# Tuning a nanobody against an ATP cone domain

The target is an ATP cone domain-containing protein from Eubacteriales.

Target sequence: KRFTNYEKVETVPLVVIKKDNNREPYDRNKIQDGILRSCHKRPVSVNTMTRIVDEIETRIFNMDEKETPTTIIGEMVMDKLKDVDAVVYVRFA

Starting nanobody, numbered sequentially like the target: DVQLQASGGGSVQAGGSLRLSCVASQNLSSSTIMGWYRQVPGSQRERVALIARAVTDYAGSVEGRFTISRDNAKNSIYLQMNNLKPEDSAVYYCRAFLDTNYWGQGTQVTVSS

Every structure and binding outcome here is computed, not measured.

## Trial 1: R95K

The binder's R95, in CDR3, forms a salt bridge with target E65 and a hydrogen bond to the backbone of target M63. How would you describe the impact of R95K on binding?

Result: Strongly positive, the prediction says.

Lysine makes the same contacts, so they don't explain the gain. Perhaps its smaller charged tip fits more easily. This design becomes the reference, the running best on which new mutations are made.

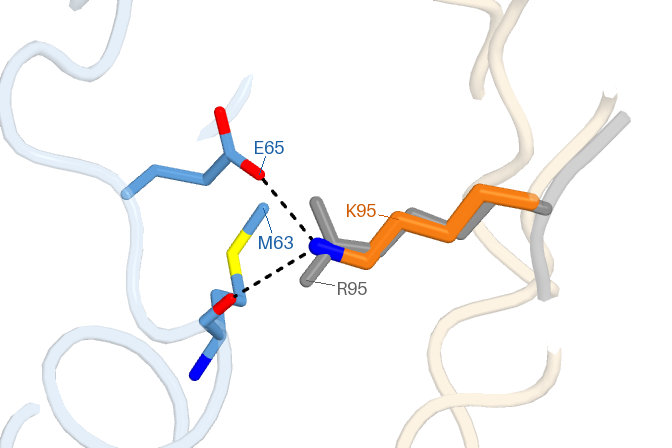
R95K near target M63 and E65, with the old side chain gray, the new one orange and target residues blue. Here and below, any dashes link polar atoms that lie close in one sampled model; a bond that most other predictions lack is treated as absent in the text.

## Trial 2: V55G

Say we engineer V55G into CDR2, where valine rests against target T71 and E75. Gain, loss, or no real change in binding?

Result: A large predicted loss.

The binder no longer has a reliable placement on the target. Glycine probably gives up useful packing against the helix and loosens the loop.

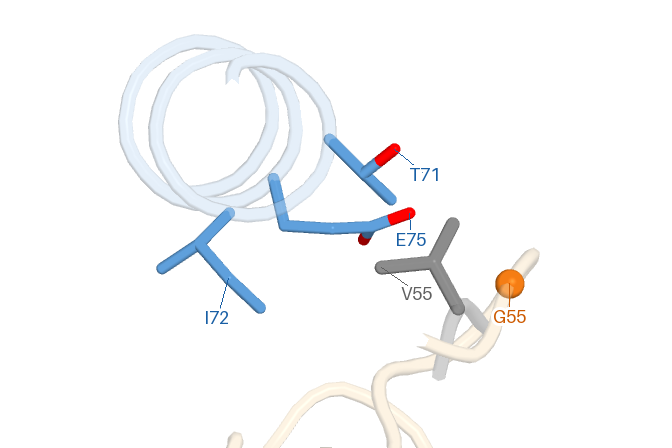
V55G with target T71, I72 and E75.

## Trial 3: T56Y

If you try T56Y, at a CDR2 position with no consistent target contact, what outcome for binding would you anticipate?

Result: Essentially no predicted change.

Tyrosine finds no lasting partner either, so its extra surface apparently goes unused. The reference keeps T56.

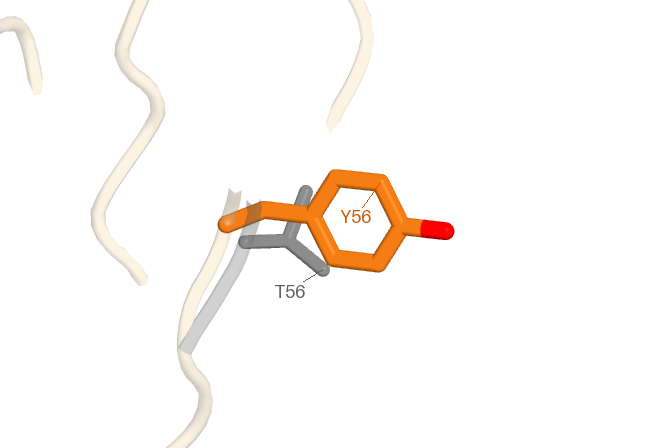
T56Y, with no target residue close enough to draw.

## Trial 4: S31Y

Consider S31Y in CDR1, where serine only grazes target D79. Does it raise, lower, or preserve binding?

Result: Raises it, according to the prediction.

Tyrosine lies against target M78, D79 and K82 and hydrogen-bonds to target Y89. Binder N101 picks up packing with target M63, while binder R53 loses its salt bridge to D79. In this design, the ring's reach seems to outweigh that loss. S31Y joins the reference.

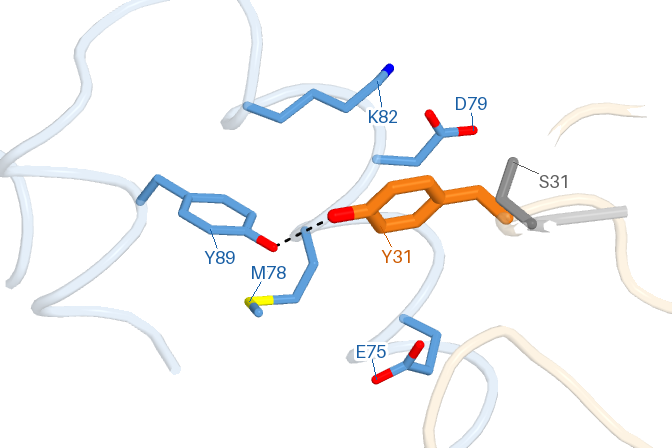
S31Y with target E75, M78, D79, K82 and Y89.

## Trial 5: R53L

In the reference, R53 of CDR2 forms a salt bridge with target E75 and hydrogen-bonds to it through the binder's backbone. What is the impact of R53L?

Result: Strongly negative, as modelled.

The backbone bond survives, but leucine cannot pair with a charge. Other contacts shuffle, with binder A52 also letting go of E75. This acidic stretch of helix likely favors a positive partner.

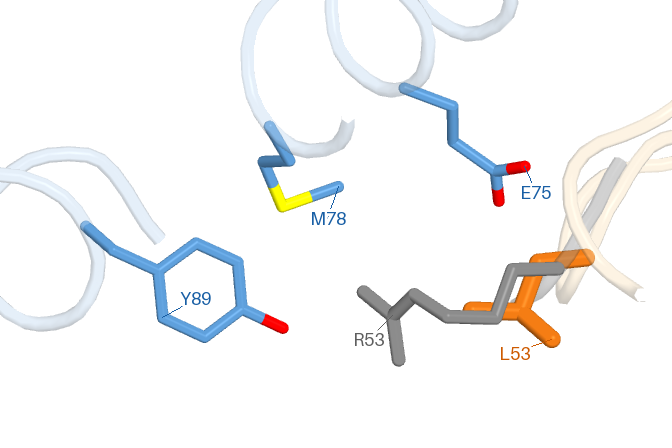
R53L with target E75, M78 and Y89.

## Trial 6: A52K

Say we introduce A52K in CDR2, where alanine sits against target E75. Gain, loss, or no real change?

Result: A large computed loss.

No dependable binding arrangement emerges. Lysine might seem a match for glutamate, but the target's nonpolar I72 and M76 are also close, and burying a charge beside them could be costly.

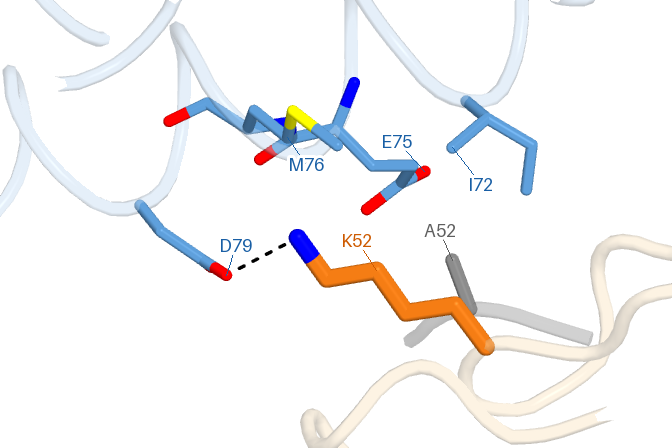
A52K with target I72, E75, M76 and D79.

## Trial 7: A52M/D57H

In CDR2, A52 touches target E75 and D57 touches target P69. If you try A52M/D57H, what would you anticipate?

Result: A predicted improvement.

Methionine spreads over target I72, E75 and M76, while histidine keeps P69 and reaches target I17. Binder Y31 gives up target M78 and Y89 but gains a backbone hydrogen bond to target R59. Better coverage of nonpolar surface plausibly helps, though neither mutation can be credited alone. Both enter the reference.

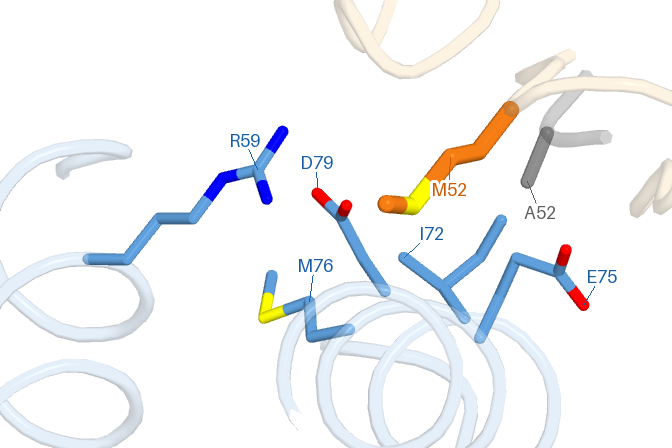
A52M with target R59, I72, E75, M76 and D79.

## Trial 8: K95Y

Consider K95Y, which replaces the CDR3 lysine paired with target E65. Does it raise, lower, or preserve binding?

Result: Lowers it sharply in the prediction.

Tyrosine merely brushes target M63 and D64, and the salt bridge is gone. Binder F97 also loses contact with E65. The position seems to need a positive charge facing this acidic loop.

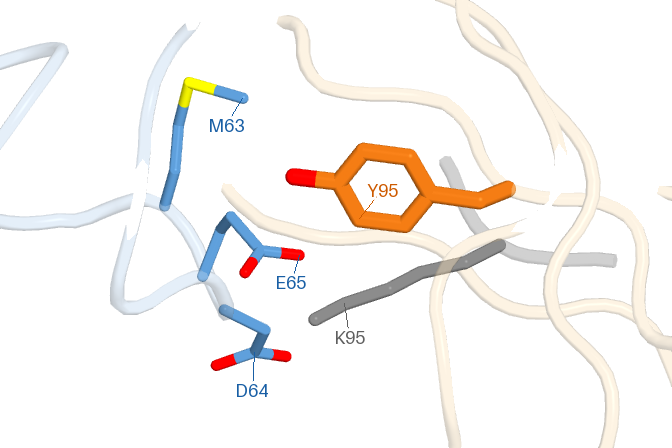
K95Y with target M63, D64 and E65.

## Trial 9: V55D/F97I

Binder V55 lies against target T71 and E75, and F97, in CDR3, against target M63 and E65. How would you describe the impact of V55D/F97I?

Result: Very negative, most likely, going by the model.

The predicted placement becomes uncertain. Aspartate may repel E75, and isoleucine lacks phenylalanine's broad face, but this trial cannot separate the two effects.

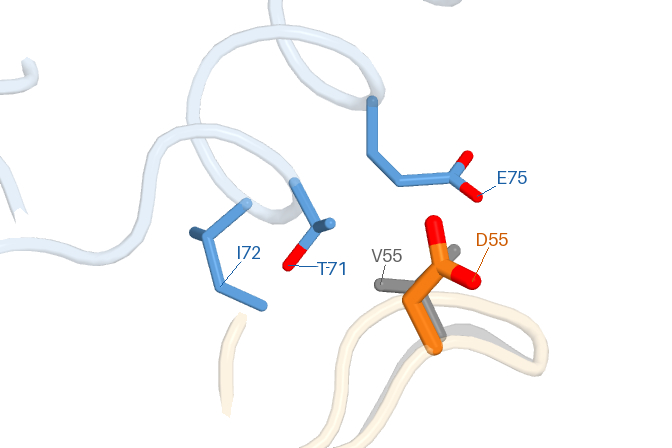
V55D with target T71, I72 and E75.

## Trial 10: F97G

Say we make F97G, removing the ring that covers target M63 and E65. Gain, loss, or no real change?

Result: A heavy loss is predicted.

The complex has no convincing modelled arrangement. Glycine probably leaves a gap over M63 and makes CDR3 more flexible.

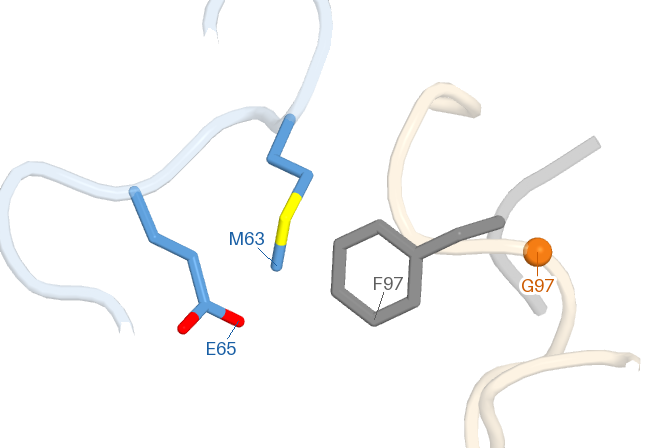
F97G with target M63 and E65.

## Trial 11: L50F/F97V

L50, in CDR2, contacts target P69, while F97 contacts target M63 and E65. If you try L50F/F97V, what would you expect?

Result: A steep predicted decline.

The new F50 meets M63 and E65 instead of P69, and V97 holds only M63. Binder I33 loses target I72, and binder H57 loses target I17. A ring at 50 apparently cannot stand in for one at 97, though either mutation could be responsible.

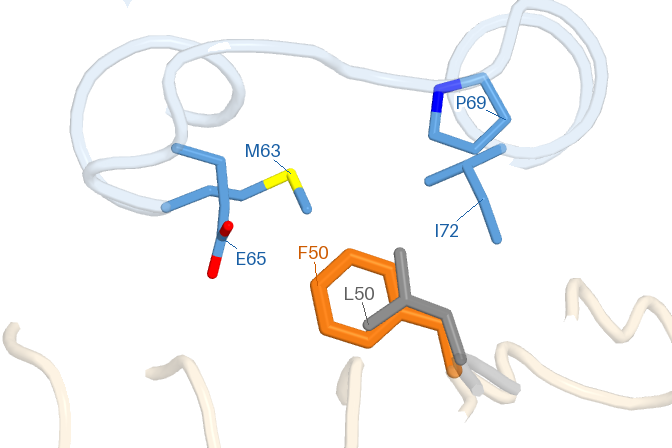
L50F with target M63, E65, P69 and I72.

## Trial 12: Y31S

Consider Y31S. The tyrosine now packs against target D79 and K82, and its backbone hydrogen-bonds to target R59. Does serine raise, lower, or preserve binding?

Result: Preserves it, as computed.

Serine keeps the backbone bond and hydrogen-bonds to D79, while binder R53 regains its salt bridge to that aspartate. Tyrosine's earlier advantage seems to depend on context: it has already lost target M78 and Y89, and polar contacts may cover what remains. The reference keeps Y31.

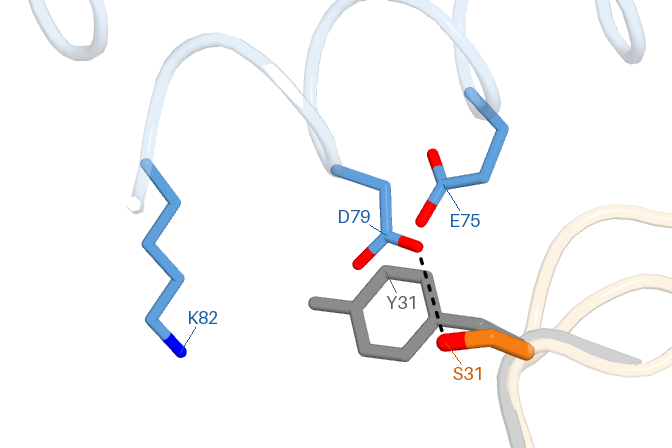
Y31S with target E75, D79 and K82.

## Trial 13: F97I

What is the impact of F97I alone, replacing the ring that lies on target M63 and E65?

Result: Negative, by the prediction.

Isoleucine keeps M63 but not E65, suggesting that being hydrophobic is not enough without the ring's breadth. The loss is milder than in trial 9, so V55D probably added to the damage there.

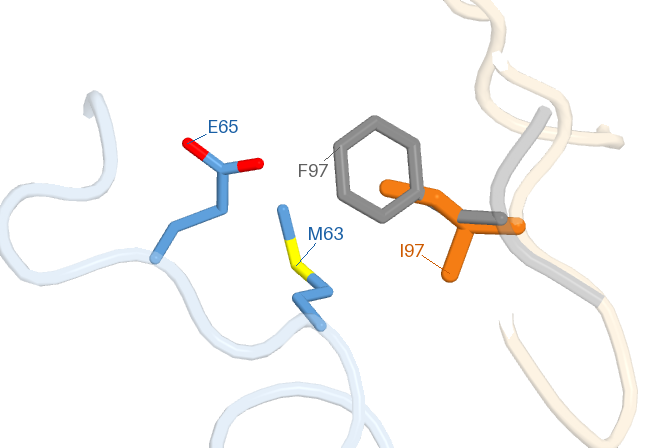
F97I with target M63 and E65.

## Trial 14: I33T

Say we engineer I33T into CDR1, where isoleucine packs against target M63 and I72. Gain, loss, or no real change?

Result: No real change is predicted.

Threonine only skims target R59, M63, I72 and M76. Close packing here appears dispensable, perhaps because binder M52 and F97 cover the same patch. I33 stays.

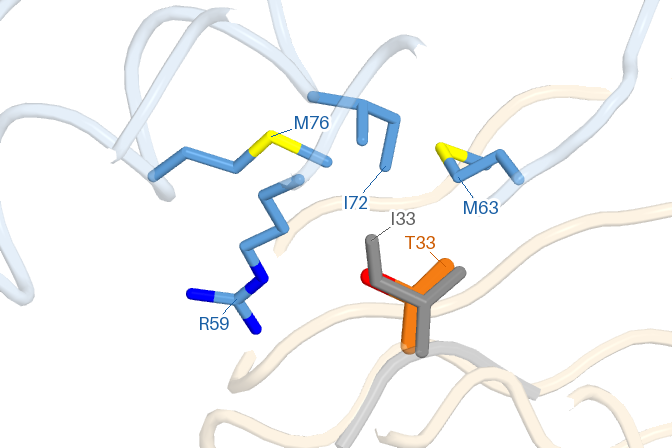
I33T with target R59, M63, I72 and M76.

## Trial 15: F97K

If you try F97K, putting a lysine where the ring meets target M63 and E65, what would you anticipate?

Result: A modelled decline.

Lysine forms no salt bridge with E65. It lies along target N62 and M63 and hydrogen-bonds to the N62 backbone, while binder N101 loses its bonds to both backbones. It may be displacing a neighbor's contacts as well as giving up the ring's packing.

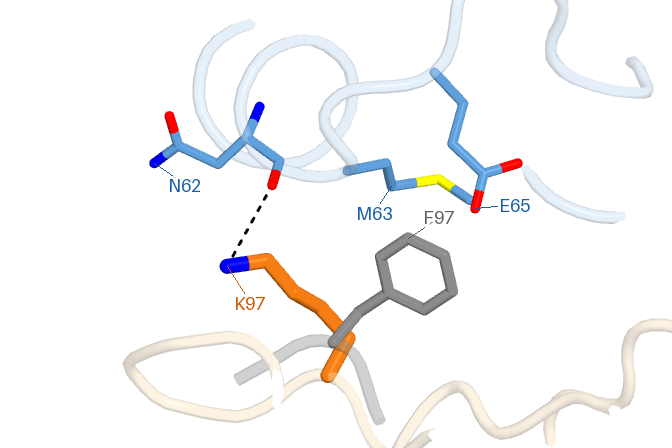
F97K with target N62, M63 and E65.

## Trial 16: I33V

Consider I33V, which shortens the side chain touching target M63 and I72. Does it raise, lower, or preserve binding?

Result: Preserves it in the model.

Like threonine, valine makes only glancing contact with target R59, M63, I72 and M76. The position seems to tolerate smaller branched residues, polar or not. The reference is unchanged.

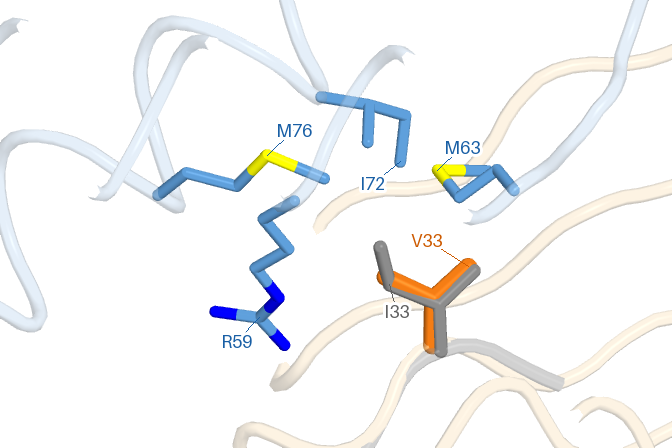
I33V with target R59, M63, I72 and M76.

## Trial 17: L50K

Binder L50 rests on target P69. How would you describe the impact of L50K?

Result: Strongly negative, the computation suggests.

Lysine leaves P69 for a salt bridge with target E65, while binder F97 loses E65 and binder N101 loses its bond to target N62. E65 already pairs with binder R47 and K95, so another positive charge may crowd the site while sacrificing nonpolar packing.

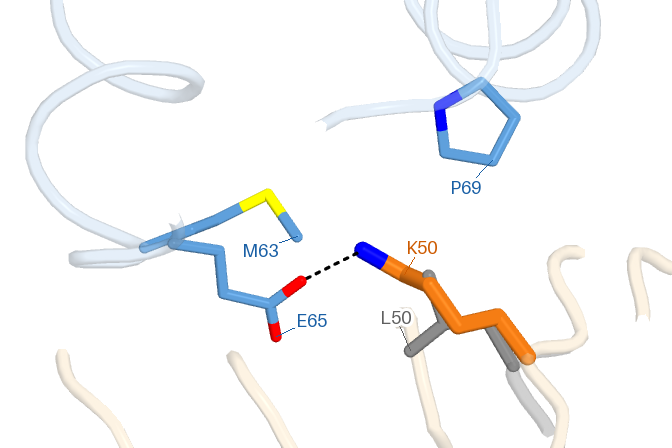
L50K with target M63, E65 and P69.

## What this target wants

The best design comes from trial 7 and carries S31Y/A52M/D57H/R95K. Its interface is confidently modelled, and its predicted binding is far better than the starting nanobody's.

Final sequence: DVQLQASGGGSVQAGGSLRLSCVASQNLSSYTIMGWYRQVPGSQRERVALIMRAVTHYAGSVEGRFTISRDNAKNSIYLQMNNLKPEDSAVYYCKAFLDTNYWGQGTQVTVSS

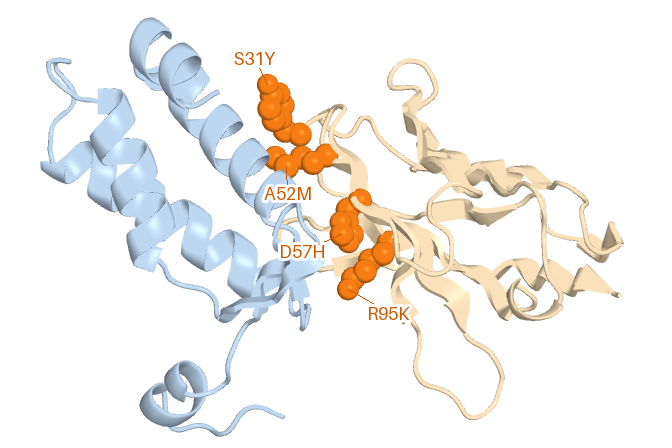
The final complex, with the target pale blue, the binder pale orange and side chains that differ from the start as orange spheres.

The predictions favor positive charge at two binder positions: lysine at 95, facing target E65, and arginine at 53, facing target E75. Framework residues Y37 and R47 also hold E65, and binder N101 bonds to the backbone of target N62 and M63, though none of these was mutated.

Around those polar contacts, the models favor well-fitted packing: an aromatic ring at 97 over target M63, leucine at 50 on target P69, and valine at 55 against target T71 and E75. Methionine at 52 and histidine at 57 are favored as a pair, covering target I72, M76 and I17. Binder positions 31, 33 and 56 look more forgiving, though tyrosine at 31 helps in the earlier context.

The predictions argue against neutralizing 53 or 95, shrinking 97, or placing glycine or, probably, aspartate at 55. They also disfavor lysine at 50, 52 and 97: a nearby acidic residue on the target is not enough reason to put a charge in a packing position.